# A nanobody against a SoFic-like domain protein, substitution by substitution

The target was the adenylyltransferase SoFic-like C-terminal domain-containing protein from Bacteroidota.

Target sequence: MLEMIPFTANKGLNLLNQVNGLMQTFTDEVKETLPKVYSKDLIEILFKLPYTKCQYLIDAGLGNPKTVGNYLNELEEAGFLTSEKVEKEKQYLNYKLMEILENS

Starting nanobody (VHH), numbered sequentially rather than by an antibody scheme: QVQLVETGGGLVQPGGSLRLSCTASGFTFRFYFMNWVRQAPGKGLEWLSGISPNGGYTYYVDSVKGRFTISRDNAKNTLYLQMNSLQPDDTAVYFCARSDWFPRRTVDGLDYWGQGTQVTVSS

All structures and binding outcomes here were computed, not measured.

## Step 1: Phe31 and Phe33

Changing the binder's phenylalanine 31 to leucine and phenylalanine 33 to lysine was a setback in predicted binding. In the starting design, these CDR1 rings both lay against the target, Phe31 across Leu93, Tyr95, Met98 and Glu99, and Phe33 over Gly79. The variant could not be placed reliably, and neither substitution could be blamed alone. The starting design remained the template, meaning the best design so far.

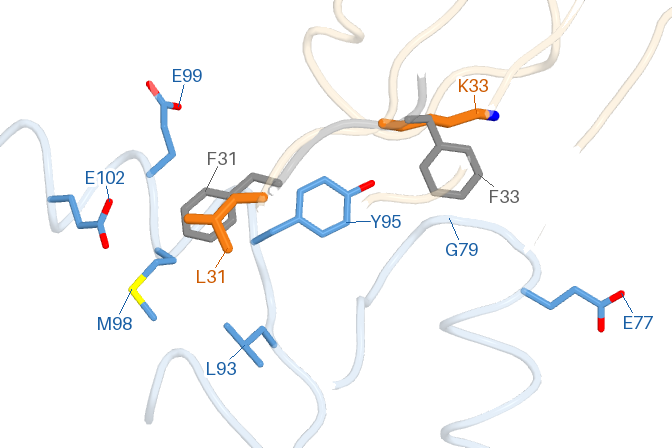
Phenylalanine 31 to leucine and phenylalanine 33 to lysine, with old side chains gray, new ones orange, and target residues including Gly79, Tyr95 and Met98 blue. The close-ups each come from a single predicted structure, whose polar contacts are dashed; a bond that most other predictions lack is treated as absent in the text.

## Step 2: Tyr59

With tyrosine 59 to methionine, in CDR2, predicted binding moved downward. Tyr59 had hydrogen-bonded to the backbone of target Glu77. Methionine has no hydroxyl to offer, which may explain why the variant found no convincing pose. The template kept its tyrosine.

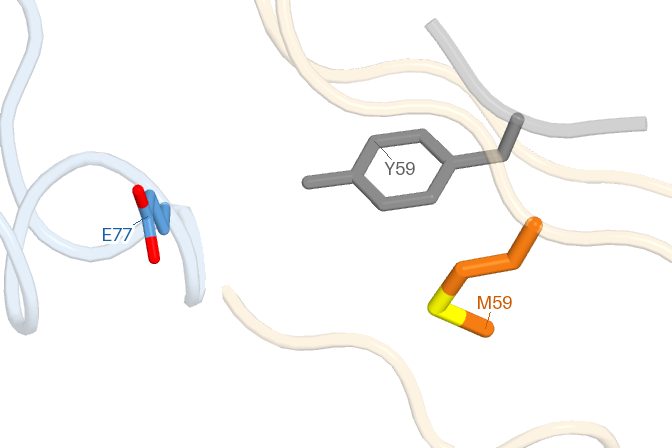
Tyrosine 59 to methionine, beside target Glu77.

## Step 3: Tyr32 and Phe33

For tyrosine 32 to aspartate with phenylalanine 33 to leucine, the computed result was a gain over the template. Tyr32 had rested against target Glu99 and hydrogen-bonded to it. Asp32 instead formed a salt bridge with target Lys96, although this put its negative charge near Glu99. Leu33 gave up the contact with target Gly79 and only grazed Tyr95.

Elsewhere, binder Arg98 paired with target Glu99, while binder Arg30 lost its bridge to target Glu84. These mixed exchanges did not reveal which substitution helped, and both were carried forward.

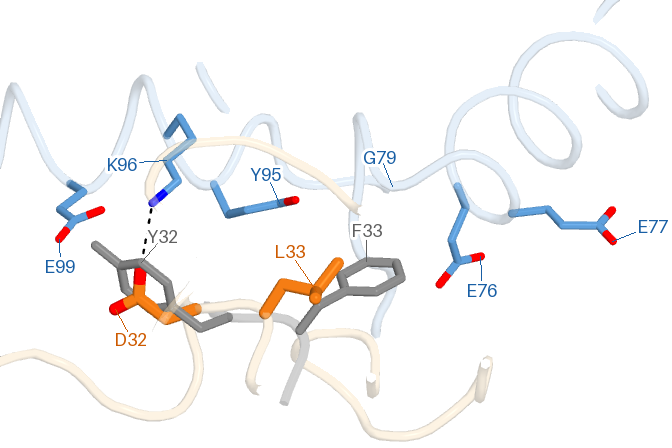
Tyrosine 32 to aspartate and phenylalanine 33 to leucine, with target Gly79, Tyr95, Lys96 and Glu99.

## Step 4: Phe31 and Asn54

In terms of predicted binding, phenylalanine 31 to leucine with asparagine 54 to threonine was a large setback. Phe31 had covered target Leu93, Tyr95, Met98 and Glu102. In CDR2, Asn54 had hydrogen-bonded to target Glu76, to the backbone of Ser83 and, through its own backbone, to Thr82. No dependable pose emerged, perhaps because two anchoring points were disturbed together, and the pair was dropped.

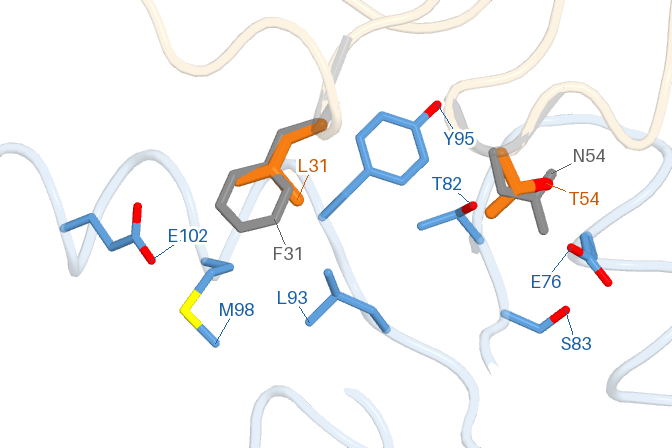
Phenylalanine 31 to leucine and asparagine 54 to threonine, laid onto the template's pose near target Glu76, Ser83, Tyr95 and Met98.

## Step 5: Phe31 and Asn54

Phenylalanine 31 to glutamine with asparagine 54 to proline sent predicted binding sharply downward. Glutamine put a polar amide where a ring had covered the patch around target Met98. Proline removed the asparagine's hydrogen-bonding side chain and would also constrain the loop. Either could have contributed, but the complex was too uncertain to interpret. The template stood.

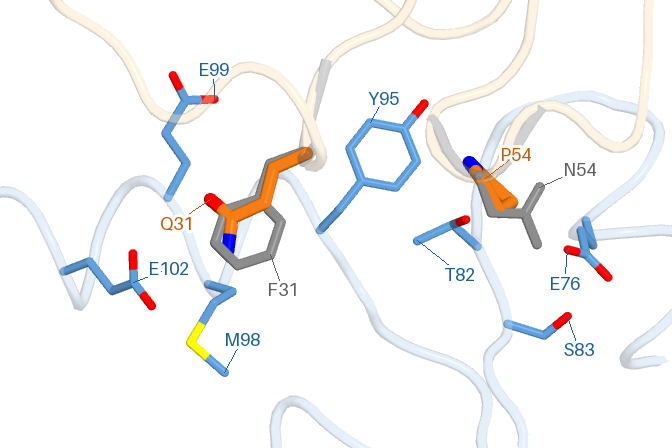
Phenylalanine 31 to glutamine and asparagine 54 to proline, laid onto the template's pose near target Thr82, Ser83, Tyr95 and Met98.

## Step 6: Asn54

Asparagine 54 to isoleucine, on its own, gave a predicted loss relative to the template. An isoleucine side chain cannot reproduce the hydrogen bonds to target Glu76 and the Ser83 backbone, and the variant had no well-defined placement. This suggested a need for a polar group here, and Asn54 stayed.

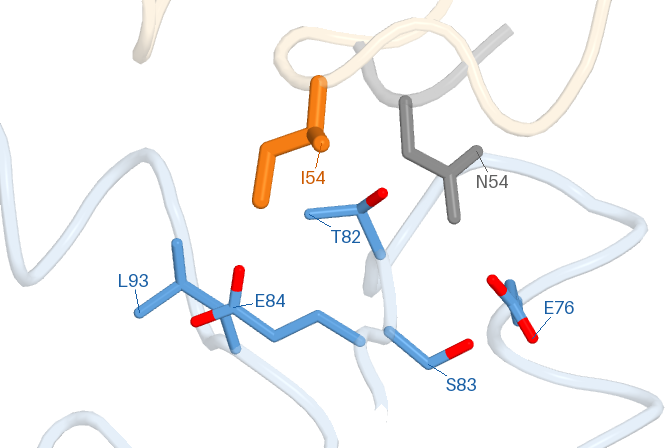
Asparagine 54 to isoleucine, with target Glu76, Thr82 and Ser83.

## Step 7: Ser52

Serine 52 to leucine was an improvement in modelled binding. The small CDR2 serine had made no consistent contact, whereas leucine reached target Gly79 and Thr82, probably filling unused space with nonpolar surface.

The surrounding contacts shifted too. Binder Arg30 gained a salt bridge with target Glu102, and binder Phe31 traded target Leu93 for Glu99. Binder Asn54 lost its hydrogen bonds to target Glu76 and Thr82 and settled against Thr82 instead. Leu52 joined the template.

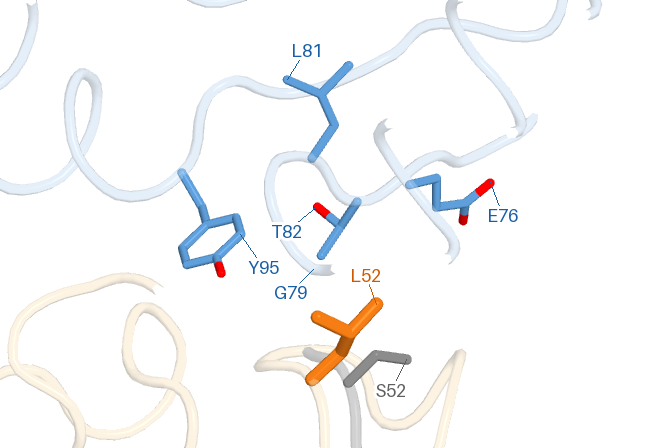
Serine 52 to leucine, with target Glu76, Gly79 and Thr82.

## Step 8: Asp32

With aspartate 32 to tyrosine, which restored the starting residue, predicted binding moved upward. The salt bridge to target Lys96 disappeared, but so did the like-charge approach to Glu99, which the tyrosine again leaned on and hydrogen-bonded. A neutral, polar ring seemed to suit these oppositely charged target residues better than an acid did.

Tyr32 was carried forward. The result hinted that Leu33 had driven the gain in step 3, although the intervening change at position 52 left that unproven.

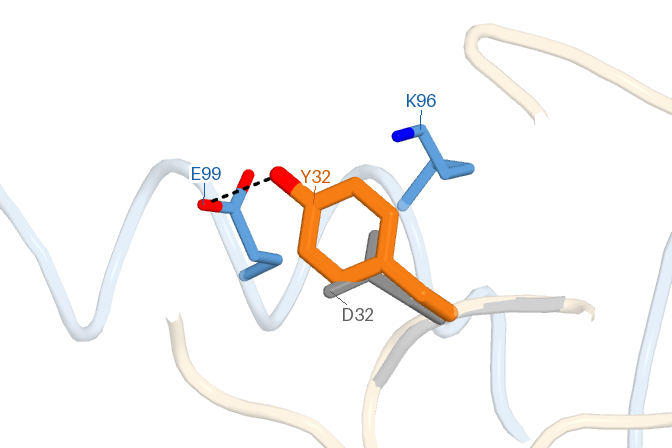
Aspartate 32 to tyrosine, with target Lys96 and Glu99.

## Step 9: Phe31

For phenylalanine 31 to tyrosine, the prediction was parity with the template. The ring still lay on target Met98, Glu99 and Glu102, and it added a hydrogen bond to Glu102. That bond may only have repaid the cost of taking the hydroxyl out of water. Phe31 was retained.

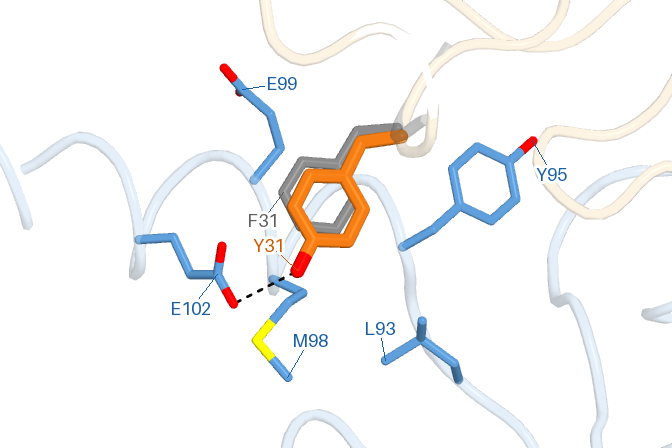
Phenylalanine 31 to tyrosine, with target Met98, Glu99 and Glu102.

## Step 10: Pro103

Proline 103 to serine, in CDR3, was a major setback for predicted binding. Pro103 had sat against Gly79 in a target loop, and the serine variant could not be positioned with confidence. So modest a contact hardly explained the size of the loss, and proline may also have helped shape CDR3. It remained in the template.

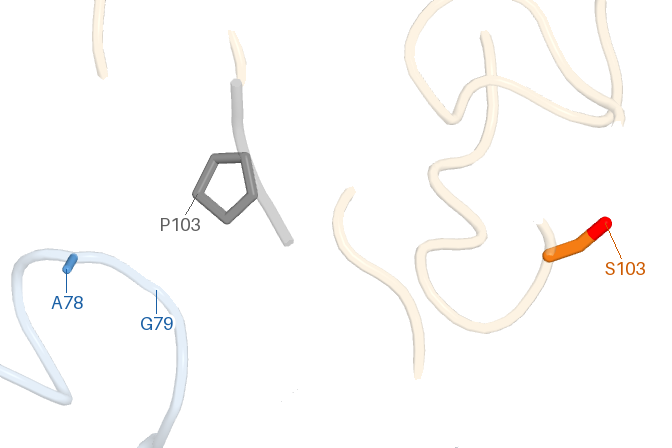
Proline 103 to serine, laid onto the template's pose beside target Ala78 and Gly79.

## Step 11: Phe31 and Asn54

Phenylalanine 31 to tyrosine with asparagine 54 to serine lowered predicted binding. Tyr31 again hydrogen-bonded to target Glu102 and also reached Leu93. Ser54 kept the bond to the target's Ser83 backbone and added hydrogen bonds to Thr82, while binder Leu52 picked up target Glu76.

These richer contacts did not explain the loss. Since Tyr31 alone had been neutral, the serine or its combination with Tyr31 was the likelier cause. Neither was kept.

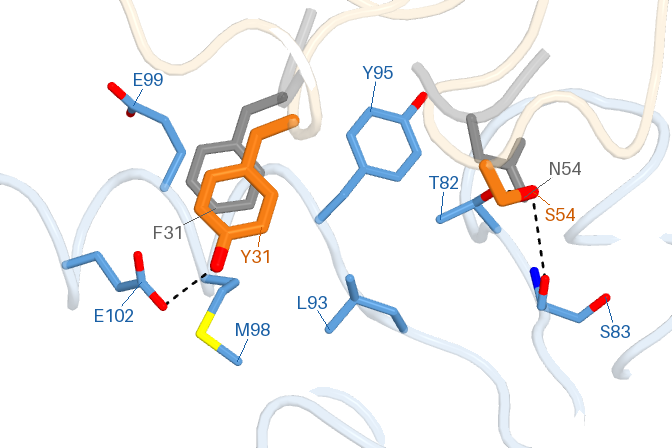
Phenylalanine 31 to tyrosine and asparagine 54 to serine, with target Thr82, Ser83, Leu93 and Glu102.

## Step 12: Trp101

Tryptophan 101 to tyrosine came out about level with the template in computed binding. The CDR3 tryptophan had touched Leu22 and Thr25 on a target helix. The smaller ring held only Thr25, while binder Pro103 gained a contact with target Ala78. Reaching Leu22 therefore appeared dispensable, but with no gain, Trp101 stayed.

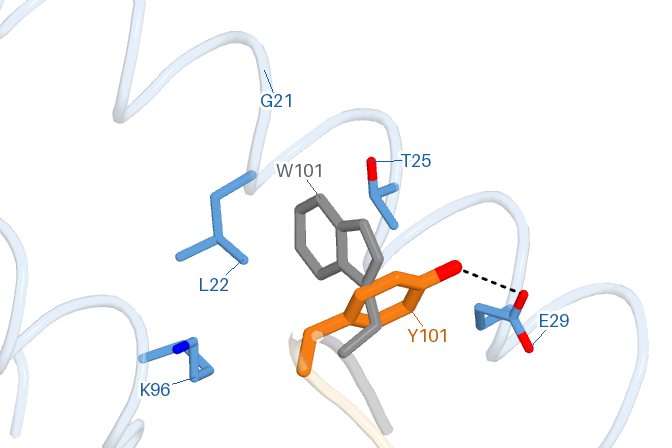
Tryptophan 101 to tyrosine, with target Leu22, Thr25 and Lys96.

## Step 13: Tyr57 and Phe102

In terms of predicted binding, tyrosine 57 to arginine with phenylalanine 102 to proline was an improvement over the template. Tyr57 in CDR2 had lain along target Glu76 and Glu77. Arginine preserved that packing and formed salt bridges with both, a natural match for this acidic stretch of helix. In CDR3, Phe102 had contacted target Phe26, Glu29 and Phe80, whereas Pro102 met Thr25 and Glu29 and may have stiffened the loop.

Binder Tyr59 added a hydrogen bond to the target's Glu76 backbone and packing against Glu77. Target Lys96 lost its bond to the backbone of binder Asp100 and gained one to binder Tyr32. Both substitutions entered the template, their separate contributions unresolved.

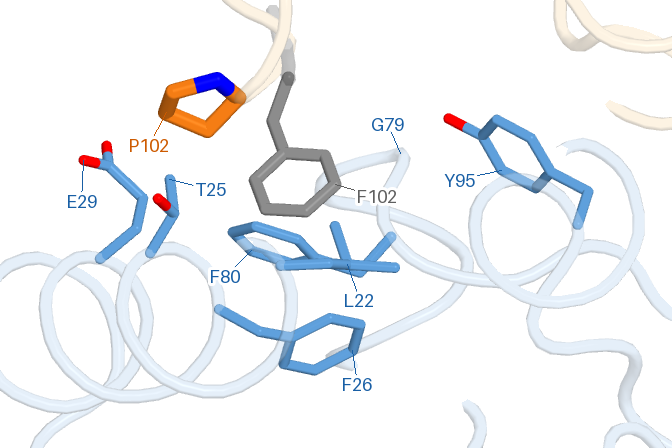
Phenylalanine 102 to proline, with target Thr25, Phe26, Glu29 and Phe80.

## Step 14: Thr28 and Arg105

With threonine 28 to serine and arginine 105 to glutamate, the predicted direction was downward. Position 28 in CDR1 was peripheral either way: threonine brushed target Asn103, and serine brushed Glu99 as well. Arg105 in CDR3 had held target Glu77 through a salt bridge and a hydrogen bond to its backbone, whereas Glu105 made no lasting contact.

Other contacts rearranged, including the loss of the hydrogen bonds that binder Tyr32 and Tyr59 had just gained. Reversing a charge beside an acidic patch was the more plausible cause, though it was not tested alone. The template was unchanged.

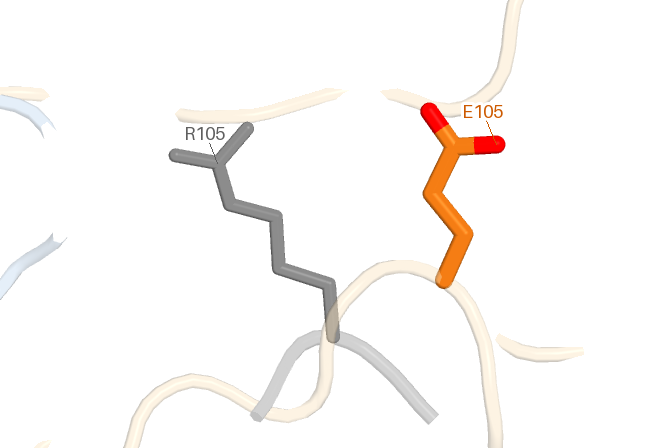
Arginine 105 to glutamate, with the old binder laid onto the new pose and no target residue near enough to draw.

## Step 15: Pro53 and Asn54

Proline 53 to leucine with asparagine 54 to serine produced a large predicted loss. Pro53 had fitted against target Thr82 and Tyr95, while Asn54 bonded to the target strand at Ser83. The variant gave no trustworthy pose. Ser54 was already suspect from step 11, and replacing the rigid proline may have further unsettled CDR2. Both were discarded.

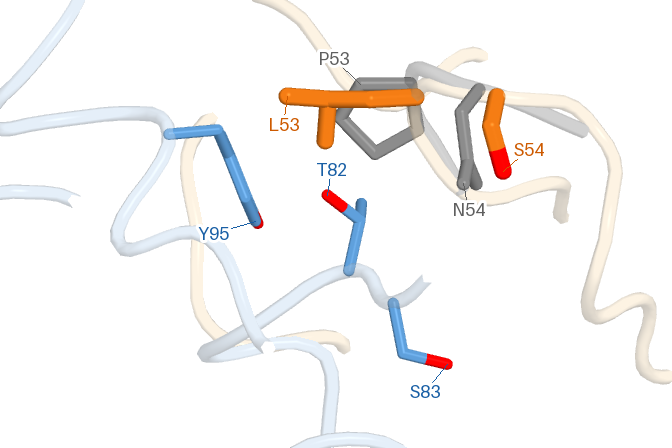
Proline 53 to leucine and asparagine 54 to serine, laid onto the template's pose near target Thr82, Ser83 and Tyr95.

## Step 16: Trp101 and Pro103

Tryptophan 101 to leucine with proline 103 to phenylalanine was neither a gain nor a loss in predicted binding. In this template, Trp101 spanned target Leu22, Thr25, Phe26, Phe80, Tyr95 and Lys96, of which leucine retained Phe26, Phe80 and Lys96. Pro103 had pressed on target Gly79 and Phe80, whereas Phe103 only skimmed Ala78 and Gly79. Binder Tyr32, Leu52 and Pro102 also shed contacts.

The thinner interface did not explain the unchanged outcome. Proline was evidently not indispensable at 103 in this setting, so serine's small size or polarity may have mattered in step 10. The template was kept.

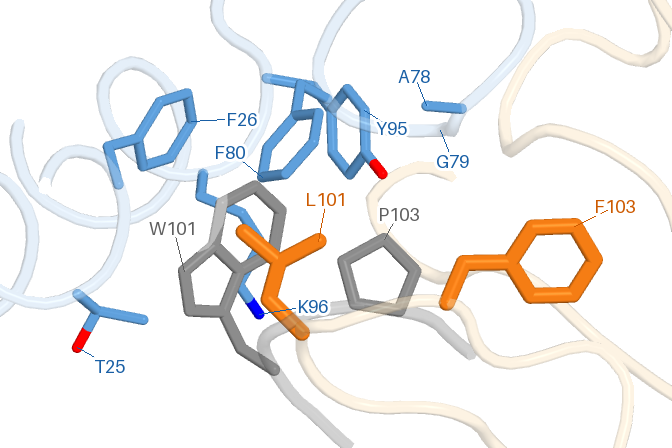
Tryptophan 101 to leucine and proline 103 to phenylalanine, with target Phe26, Gly79, Phe80 and Lys96.

## The final design and the target's preferences

The best design was the template from step 13, predicted to bind far better than the start. It carried phenylalanine 33 to leucine, serine 52 to leucine, tyrosine 57 to arginine and phenylalanine 102 to proline.

Final sequence: QVQLVETGGGLVQPGGSLRLSCTASGFTFRFYLMNWVRQAPGKGLEWLSGILPNGGRTYYVDSVKGRFTISRDNAKNTLYLQMNSLQPDDTAVYFCARSDWPPRRTVDGLDYWGQGTQVTVSS

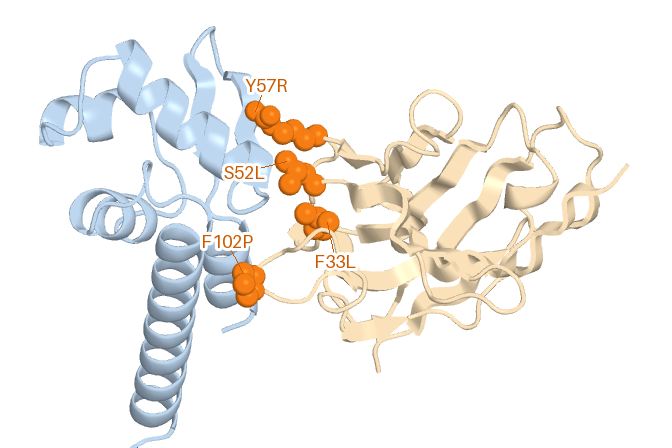
The final complex, with the target pale blue, the binder pale orange and side chains that differ from the start as orange spheres.

The predictions favored positive charge facing the target's glutamates: binder Arg57 and Arg105 at the Glu76–Glu77 patch, Arg104 at Glu29, and Arg30 at Glu102. In CDR1, they favored an aromatic ring at 31 over target Met98, and tyrosine at 32 to bond with target Lys96 and Glu99.

In CDR2, the preferred arrangement had Leu52 and Pro53 packed around target Thr82, with Asn54 and Tyr59 hydrogen-bonding to the target's backbone. CDR3 positions 101 to 103 supplied largely nonpolar contact around target Thr25, Phe26, Gly79 and Phe80, and tolerated some variation in shape.

The predictions argued against aspartate at 32, isoleucine at 54, methionine at 59 and serine at 103. Less directly, because they came in pairs, the losses also counted against nonaromatic residues at 31, lysine at 33, leucine at 53, other replacements for Asn54, and an acid at 105.